# Minibinder design against molybdenum cofactor biosynthesis protein F

The target is molybdenum cofactor biosynthesis protein F from Enterobacterales, possibly one domain of it.

Target sequence: MKRYGATLTTIKPCSGENQRVDYRATSIRLGILFIDFLDPQRANGSITLVCDRQQGNFTAVYGQLPDESQTRLDAFSRVEQGLPLTAVNAEFRFGRLDNSDAPLPQFTDELIGMRNMYTYSPTERYEHIYLNNNFYAWQCLDGVEKGLADVDRCHYVKVAEKLYLFVWREKIIPTLGVVMIDLQEMRTDGKILGYQGSDFSSLSNFAVGRSRADPQHHALS

Starting binder: MLVWFNARVRGNRVYQGYIYQLGENSYAFTGVEWKIVGDKIKLVSKSPEIKVKTLEEAKKLIKEYLS

A model of the two together, with the target as the first chain:
């Protein structure tokens, strides 16, 4: 069960002041922390930190959902106007932990061409096909979205050997996913940020992952 | 209101279908073709909007468009 309710000093204070936030922290591998919280300084935003204490580096993801007016412009109209395919934003920063000279994390193409199945629950299954550095396809195989499929903007960071941070930004229903994928242990750990139903006044920032893998399709959850 | 969507990838082309509910017995289908060029996506075409009376009819249009 994931933990909540601890106080965290921000890693990158905007004004040089420490800020107190409620956060969730988990560890998919020993010495690697996944820390997530709603951003106190940006509306509809979240900050995810992946701290690798063994290598001495980190990845930060600054996510932000679009407001209501930005979500009324469909993906076709956005591309016609020279805007990104999705109004969901994600910014990345790579760094070193105190006094480390470790290599920085970096984007990777190691997942491209893979076809992975993710089991989120006994009744929820999704398939991903990683197309290129910027896009992946997904399909709901079982669950409440069964029969839906899409192609969305995404990002891949290599955290460690066979351990990746996968970030996706959905264009139809504004959604930010930030999920660690462990291809050695065949499990996931992460979060999804979205809106509650159609009400843009309420955020939903919930944990996902941690099921046994199906070896036939790089199955994860 | 958007009620259904689906997509299909063929090489560097992405085909997407959207179904909007316009009223109790009114649905609209629109199809879009995208092209992936390197790390970018470009619009190739957009189909005319097609109106039908049921969601099932609209789903047949999306299936045909993606076939």
């Amino acid at each position: 069960m994931k933990r909540y309710g601890a106080t965290l000093t921000t890693i990158k204070p905007c004004s040089g002041e420490n800020q107190r936030v409620d956060y969730r922290a988990t560890s998919i591998r020993l010495g690697i922390l996944f820390i997530d919280f709603l951003d106190p300084q940006r509306a509809n935003g979240s900050i995810t930190l992946v701290c690798d204490r063994q290598q001495g580096n980190f990845t930060a993801v600054y996510g932000q959902l679009p407001d209501e007016s930005q979500t009324r412009l469909d993906a076709f109209s956005r591309v016609e106007q020279g805007l990104p395919l999705t109004a969901v934003n994600a910014e990345f920063r790579f760094g070193r932990l105190d006094n480390s000279d470790a290599p920085l994390p970096q984007f990777t193409d190691e997942l491209i061409g893979m076809r992975n199945m993710y089991t989120y629950s006994p009744t929820e299954r999704y398939e991903h096909i990683y197309l290129n550095n910027n896009f992946y396809a997904w399909q709901c195989l079982d669950g409440v979205e069964k029969g839906l499929a899409d192609v969305d903007r995404c990002h891949y960071v290599k955290v460690a050997e066979k351990l990746y941070l996968f970030v996706w930004r959905e264009k139809i229903i504004p959604t930010l996913g930030v999920v660690m994928i462990d291809l050695q242990e065949m499990r996931t750990d992460g979060k999804i940020l979205g809106y509650q139903g159609s009400d843009f006044s309420s955020l939903s920032n919930f944990a996902v992952g941690r099921s046994r893998a199906d070896p036939q399709h790089h199955a994860l959850s | 209101m958007l009620v259904w969507f689906n997509a299909r990838v063929r090489g560097n082309r992405v085909y997407q279908g959207y179904i909007y509910q316009l009223g109790e017995n009114s649905y609209a289908f629109t199809g879009v073709e995208w092209k992936i060029v390197g790390d970018k996506i470009k619009l190739v075409s957009k189909s005319p909007e097609i109106k039908v009376k049921t969601l099932e009819e609209a789903k047949k249009l999306i299936k045909e468009y993606l076939s």

All structures and binding effects described here are computed, not measured.

Step 1. The swap G38H falls in a binder loop, where the glycine only grazes the target's N132. Binding is modelled for the variant, and the result is a loss relative to the starting design, which is kept. The variant has no reliable position on the target. Glycine allows backbone angles that other residues tolerate poorly, and the loop may depend on that freedom.

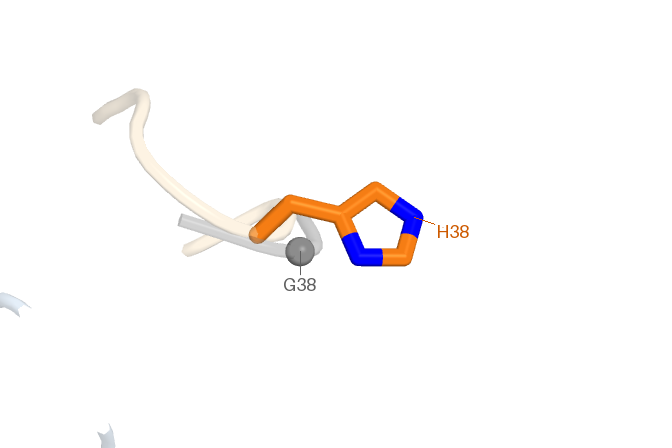
G38H, with no target residue close enough to draw; close-ups show the old side chain in gray, the new one in orange and target residues in blue. The close-ups each come from a single predicted structure, whose polar contacts are dashed; the description keeps to bonds found in a majority of the models.

Step 2. K46M replaces a lysine on the binder's fourth strand that has no stable contact with the target. Predicted affinity declines from the best design so far, and the swap is dropped. How the variant sits on the target is uncertain. No lost contact accounts for this, though removing an exposed charge may matter.

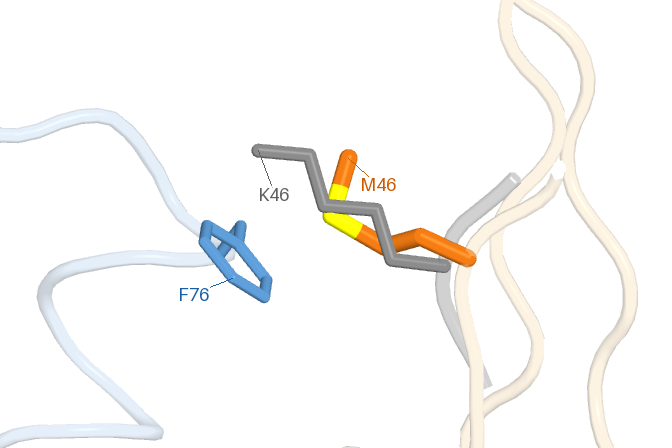
K46M with the target's F76.

Step 3. L43F enlarges a fourth-strand leucine that rests against F76 and E80 on a target helix. The predicted effect on binding, judged against the best design so far, is a reduction, so leucine stays. No dependable complex emerges. Both side chains are hydrophobic, which suggests that the rigid ring is the wrong size or shape for this spot.

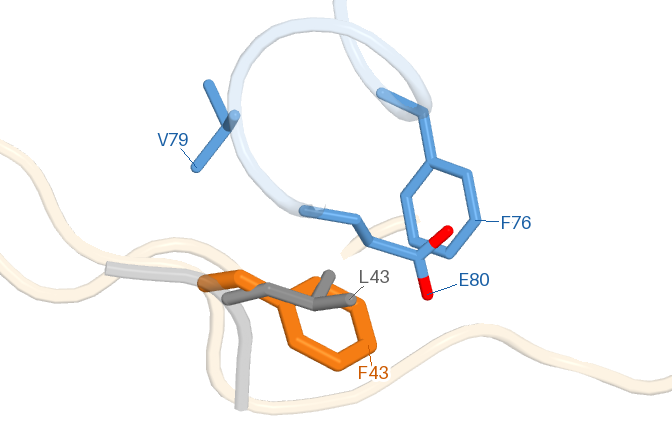
L43F with the target's F76, V79 and E80.

Step 4. A7N changes a first-strand alanine that lies against D150 on a target strand. The variant's predicted grip is far looser than before, and alanine is retained. The binder can no longer be placed with confidence. A methyl group probably fits where the strands come close, while a larger, polar amide does not.

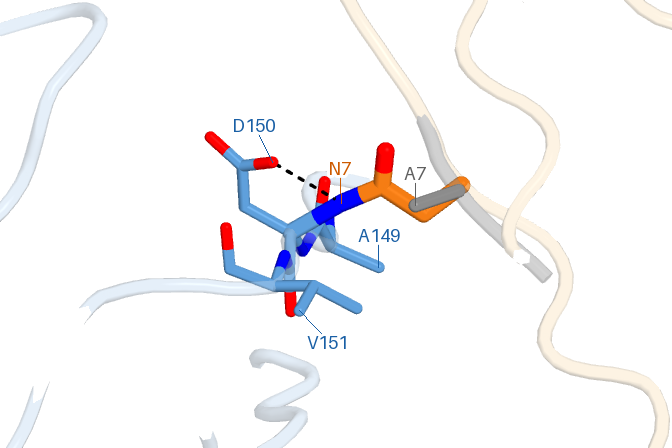
A7N with the target's A149, D150 and V151.

Step 5. Y20L replaces a second-strand tyrosine that has no consistent contact with the target. Computed binding comes out about level with the best design so far, and the swap is not adopted. Leucine makes no lasting contact either, so the position seems to contribute little in this design.

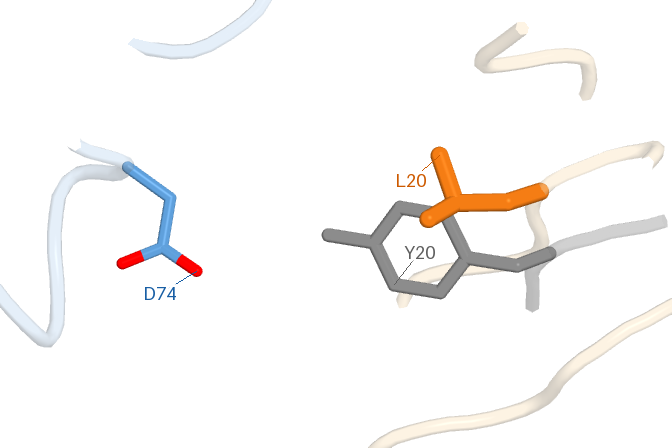
Y20L with the target's D74.

Step 6. F5N removes a first-strand phenylalanine that nestles among the target's W138, L148, A149, D150 and I172. Predicted affinity falls below that of the best design so far, so phenylalanine stays. The variant's placement is unreliable. A short amide probably cannot replace the flat surface that an aromatic ring offers this largely hydrophobic patch.

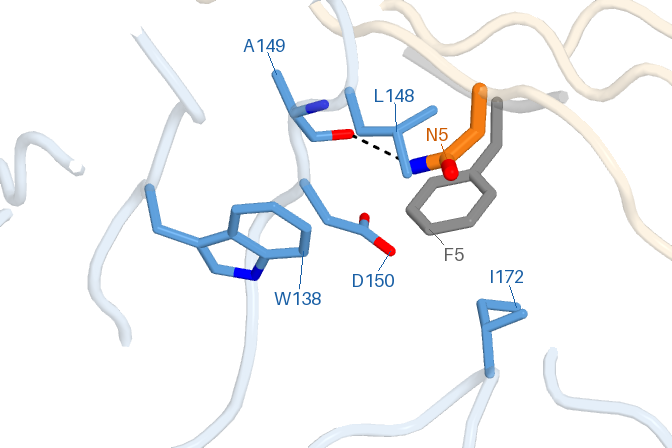
F5N with the target's W138, L148, A149, D150 and I172.

Step 7. T30I changes a third-strand threonine with no regular target contact. The modelled effect on binding is an improvement, and the variant becomes the best design so far. Isoleucine also lacks a firm contact, and the binder's D39 loses touch with the target's N134, so the contacts do not explain the gain. A more hydrophobic side chain may help the binder's own sheet pack.

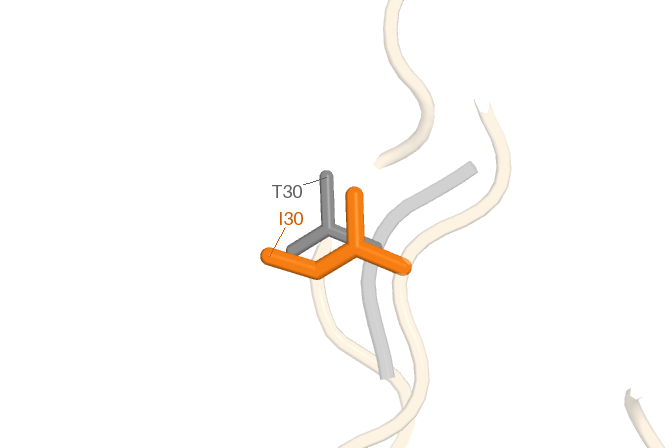
T30I, with no target residue near enough to draw.

Step 8. F5Y and K40E are made together. The binder's F5 lies against the target's W138, L148, A149, D150 and I172 and forms a backbone hydrogen bond with A149, while K40, on the fourth strand, only brushes the target's F135. The predicted grip is about as tight as before, and neither swap is kept. Y5 holds on to the patch except for I172 and the hydrogen bond, E40 still brushes F135, and the binder's L43 gains contact with F76. Another aromatic ring appears tolerable at position 5, although the two swaps could offset each other.

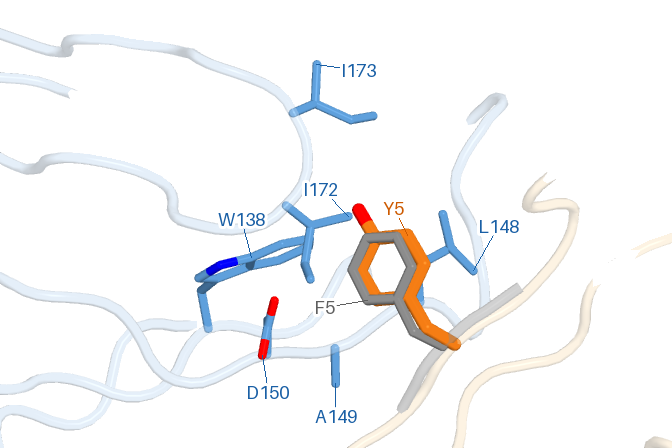
F5Y with the target's W138, L148, A149, D150, I172 and I173.

Step 9. W34F is combined with K40E. The third-strand tryptophan covers the target's A75, F76, V79 and L85, and the lysine just reaches F135. Modelled binding shows a gain over the best design so far, and both swaps are carried forward. F34 touches only F76 and V79, and E40 remains marginal. Elsewhere the binder's D39 regains N134 and its L2 loses I172. The smaller ring may sit more comfortably on the target helix, or the charge reversal may help, but neither swap is tested alone.

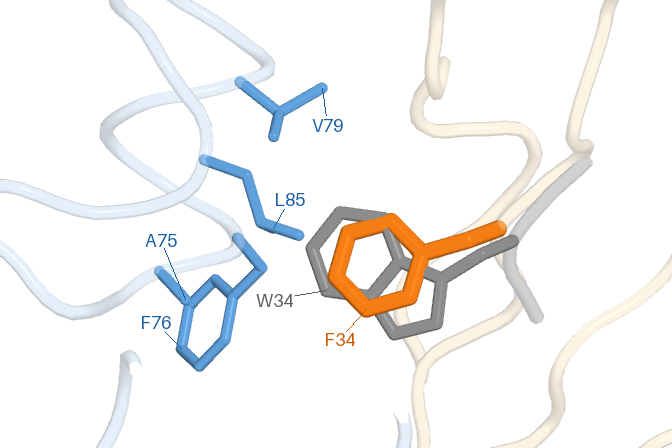
W34F with the target's A75, F76, V79 and L85.

Step 10. I30F puts a ring in place of the third-strand isoleucine, which now lightly touches the target's F76. Predicted affinity shows little departure from the best design so far, and isoleucine stays. F30 does settle against F76, but with no evident benefit. Either hydrophobic side chain seems to serve here.

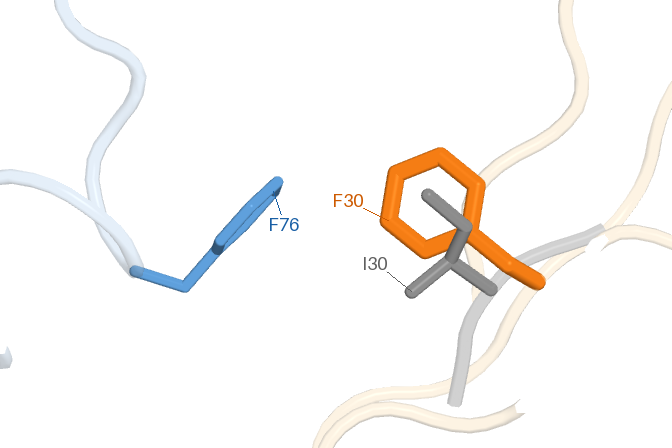
I30F with the target's F76.

Step 11. F5M replaces the first-strand ring that contacts the target's W138, L148, A149, D150 and I172. The computed effect on binding, judged against the best design so far, is a large reduction, and the swap is discarded. M5 reaches only W138 and L148, although the binder's F34 picks up L85. Methionine is hydrophobic but flexible, so the site probably needs a flat, rigid shape more than hydrophobicity alone.

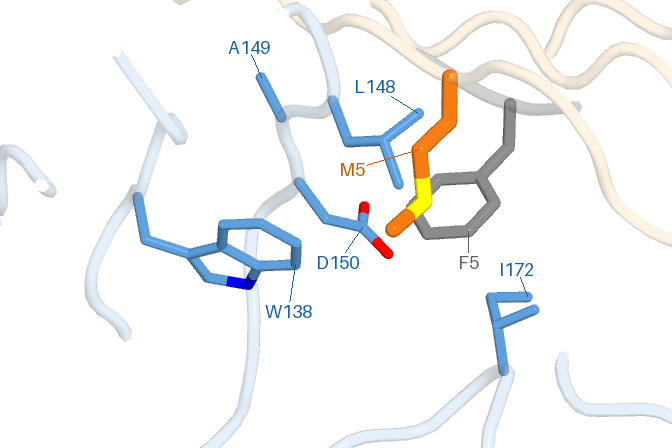
F5M with the target's W138, L148, A149, D150 and I172.

Step 12. A7N is tried again, now in the design carrying I30, F34 and E40, where the alanine still rests on the target's D150. The predicted grip is far looser than before, so alanine remains. This time contacts can be read: N7 touches A149 as well as D150, and the binder's L2 returns to I172. The added contact may reflect crowding between the strands rather than a better fit.

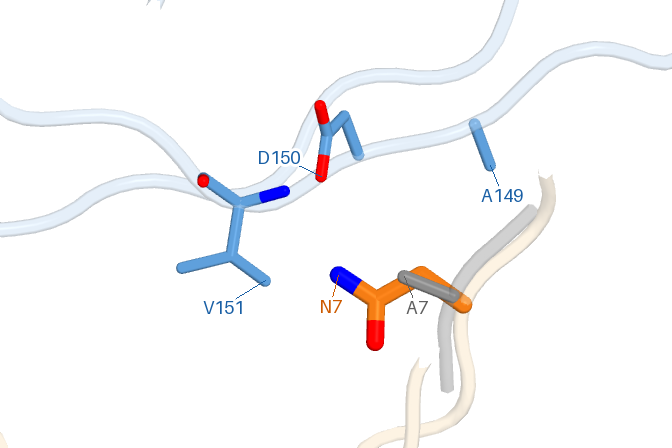
A7N with the target's A149, D150 and V151.

Step 13. I41E and L43E together put charges on the binder's fourth strand, where I41 lies against the target's L85 and F135, and L43 against E80. Modelled binding shows a large loss relative to the best design so far, and both swaps are dropped. No trustworthy arrangement of the complex is found. E41 would bring a carboxylate into a hydrophobic patch and E43 would face the like charge of E80. Either could be responsible.

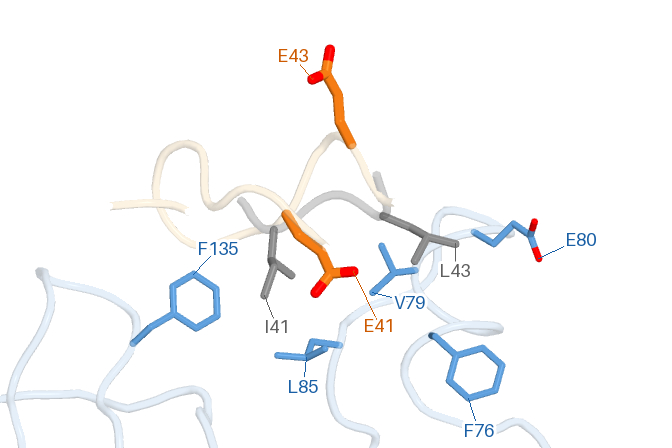
I41E and L43E, overlaid on the earlier design's pose, with the target's F76, V79, E80, L85 and F135.

Step 14. A7E places an acidic side chain where the first-strand alanine meets the target's D150. Predicted affinity declines steeply from the best design so far, and the swap is rejected. The variant's binding position is unclear. As with asparagine, size is the likely problem, and repulsion from D150 may add to it.

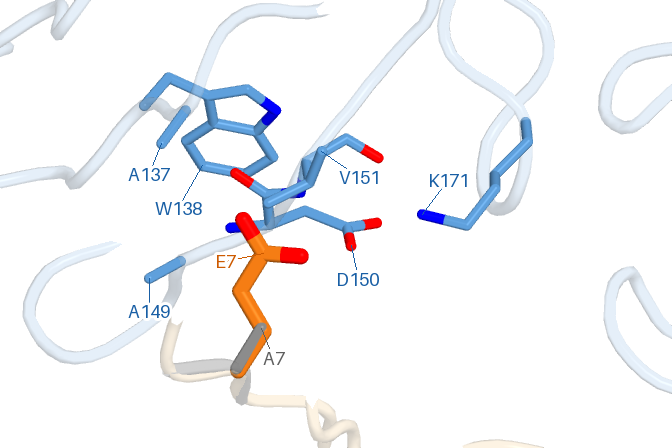
A7E, overlaid on the earlier design's pose, with the target's A137, W138, A149, D150, V151 and K171.

Step 15. F5H exchanges the phenylalanine lying among the target's W138, L148, A149, D150 and I172 for a smaller, more polar ring. The predicted effect on binding is an improvement, making this the best design so far. H5 touches only I172, but other contacts shift. The binder's N6 now rests on L148, A7 forms a backbone hydrogen bond with A149, and D39 hydrogen-bonds to the backbone of N133. Meanwhile the binder's W4, V9 and I36 lose their packing against G147, L131 and F135, respectively. Histidine may keep the flat shape that asparagine and methionine lack while letting the first strand pair more closely with the target's.

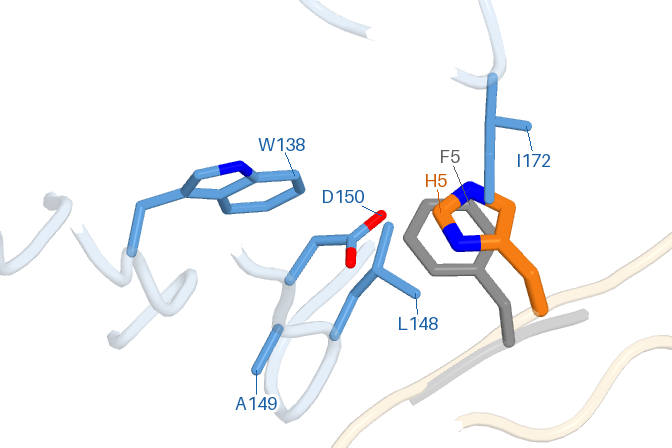
F5H with the target's W138, L148, A149, D150 and I172.

Step 16. V9L lengthens a first-strand valine that only skims the target's A137 and V151. The variant's predicted grip is tighter than before, and leucine is carried forward. L9 lies against the target's L131, restoring a contact lost in the previous step. The extra reach probably closes a small hydrophobic gap.

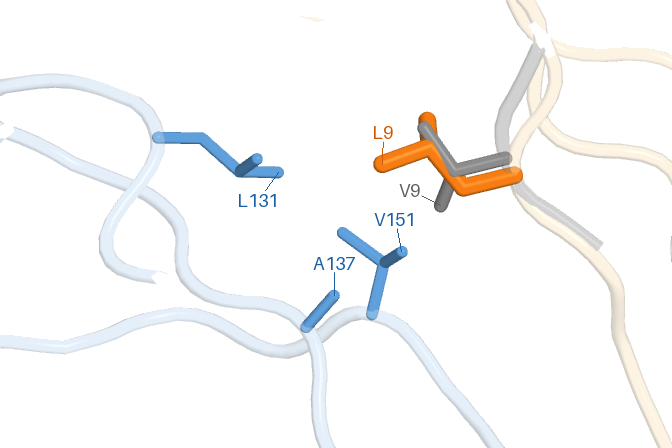
V9L with the target's L131, A137 and V151.

Step 17. V37D replaces a third-strand valine that has no persistent target contact. Computed binding is roughly at parity with the best design so far, and valine stays. D37 also remains clear of the target, which is probably why the charge is tolerated.

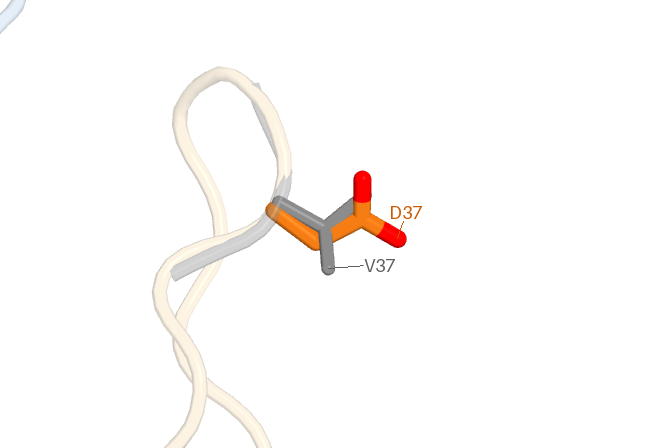
V37D, with no target residue within drawing range.

Step 18. W4Y changes a first-strand tryptophan that no longer holds a stable contact with the target. Predicted affinity is essentially unchanged from the best design so far, and the swap is not taken up. Y4 touches the target's L148, while the binder's H5 gains I173 and L9 gains V151. These additional contacts evidently do not add up to a predicted advantage.

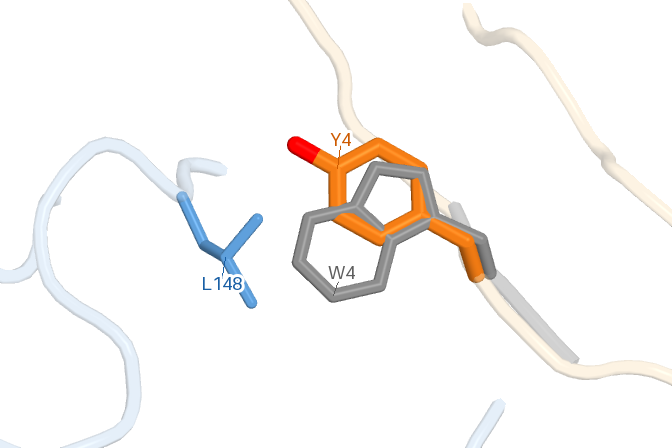
W4Y with the target's L148.

The best design overall is the one from step 16, carrying F5H, V9L, T30I, W34F and K40E. It is predicted to bind far better than the starting design, and its interface is modelled with confidence.

Final binder: MLVWHNARLRGNRVYQGYIYQLGENSYAFIGVEFKIVGDEIKLVSKSPEIKVKTLEEAKKLIKEYLS

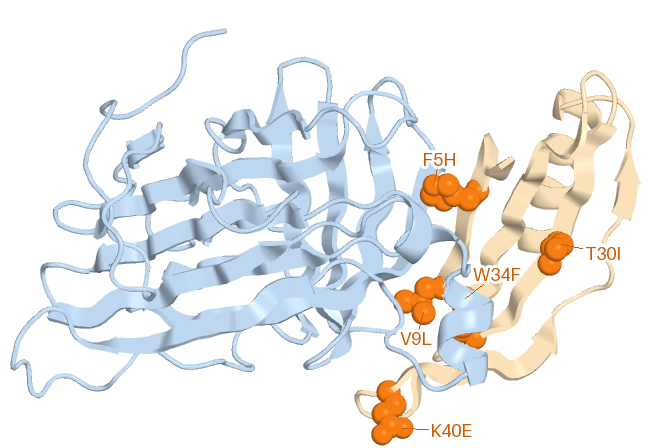
The final complex, with the target in pale blue, the binder in pale orange and the side chains that differ from the start as orange spheres.

The predictions favor a binder whose first strand runs closely along the target's G147 to V151. Binder residues N6, A7 and R8 hydrogen-bond to the target backbone there, supported by V14 against V151 and by Q16, which hydrogen-bonds to D150 and K171. Position 7 does best with a small side chain, alanine. Position 5, beside I172, favors an aromatic ring, with histidine the best of those tried. Position 9 benefits from a hydrophobic side chain long enough to reach L131, such as leucine.

The other main surface is the target's helix around F76, V79 and E80, together with L85 and F135. The predictions favor covering it with hydrophobic side chains: Y18, V32, F34, I41 and L43 in the final binder, with isoleucine or phenylalanine nearby at position 30. At the margins, the binder's K46 rests on F76, Y20 hydrogen-bonds to D74 (though leucine served about as well earlier), and the loop of G38 and D39 hydrogen-bonds to the target's N132 to N134.

The predictions argue against asparagine or glutamate at position 7, asparagine or methionine at 5, phenylalanine at 43, paired glutamates at 41 and 43, histidine at 38 and methionine at 46. They also show that extra contacts alone need not improve modelled binding.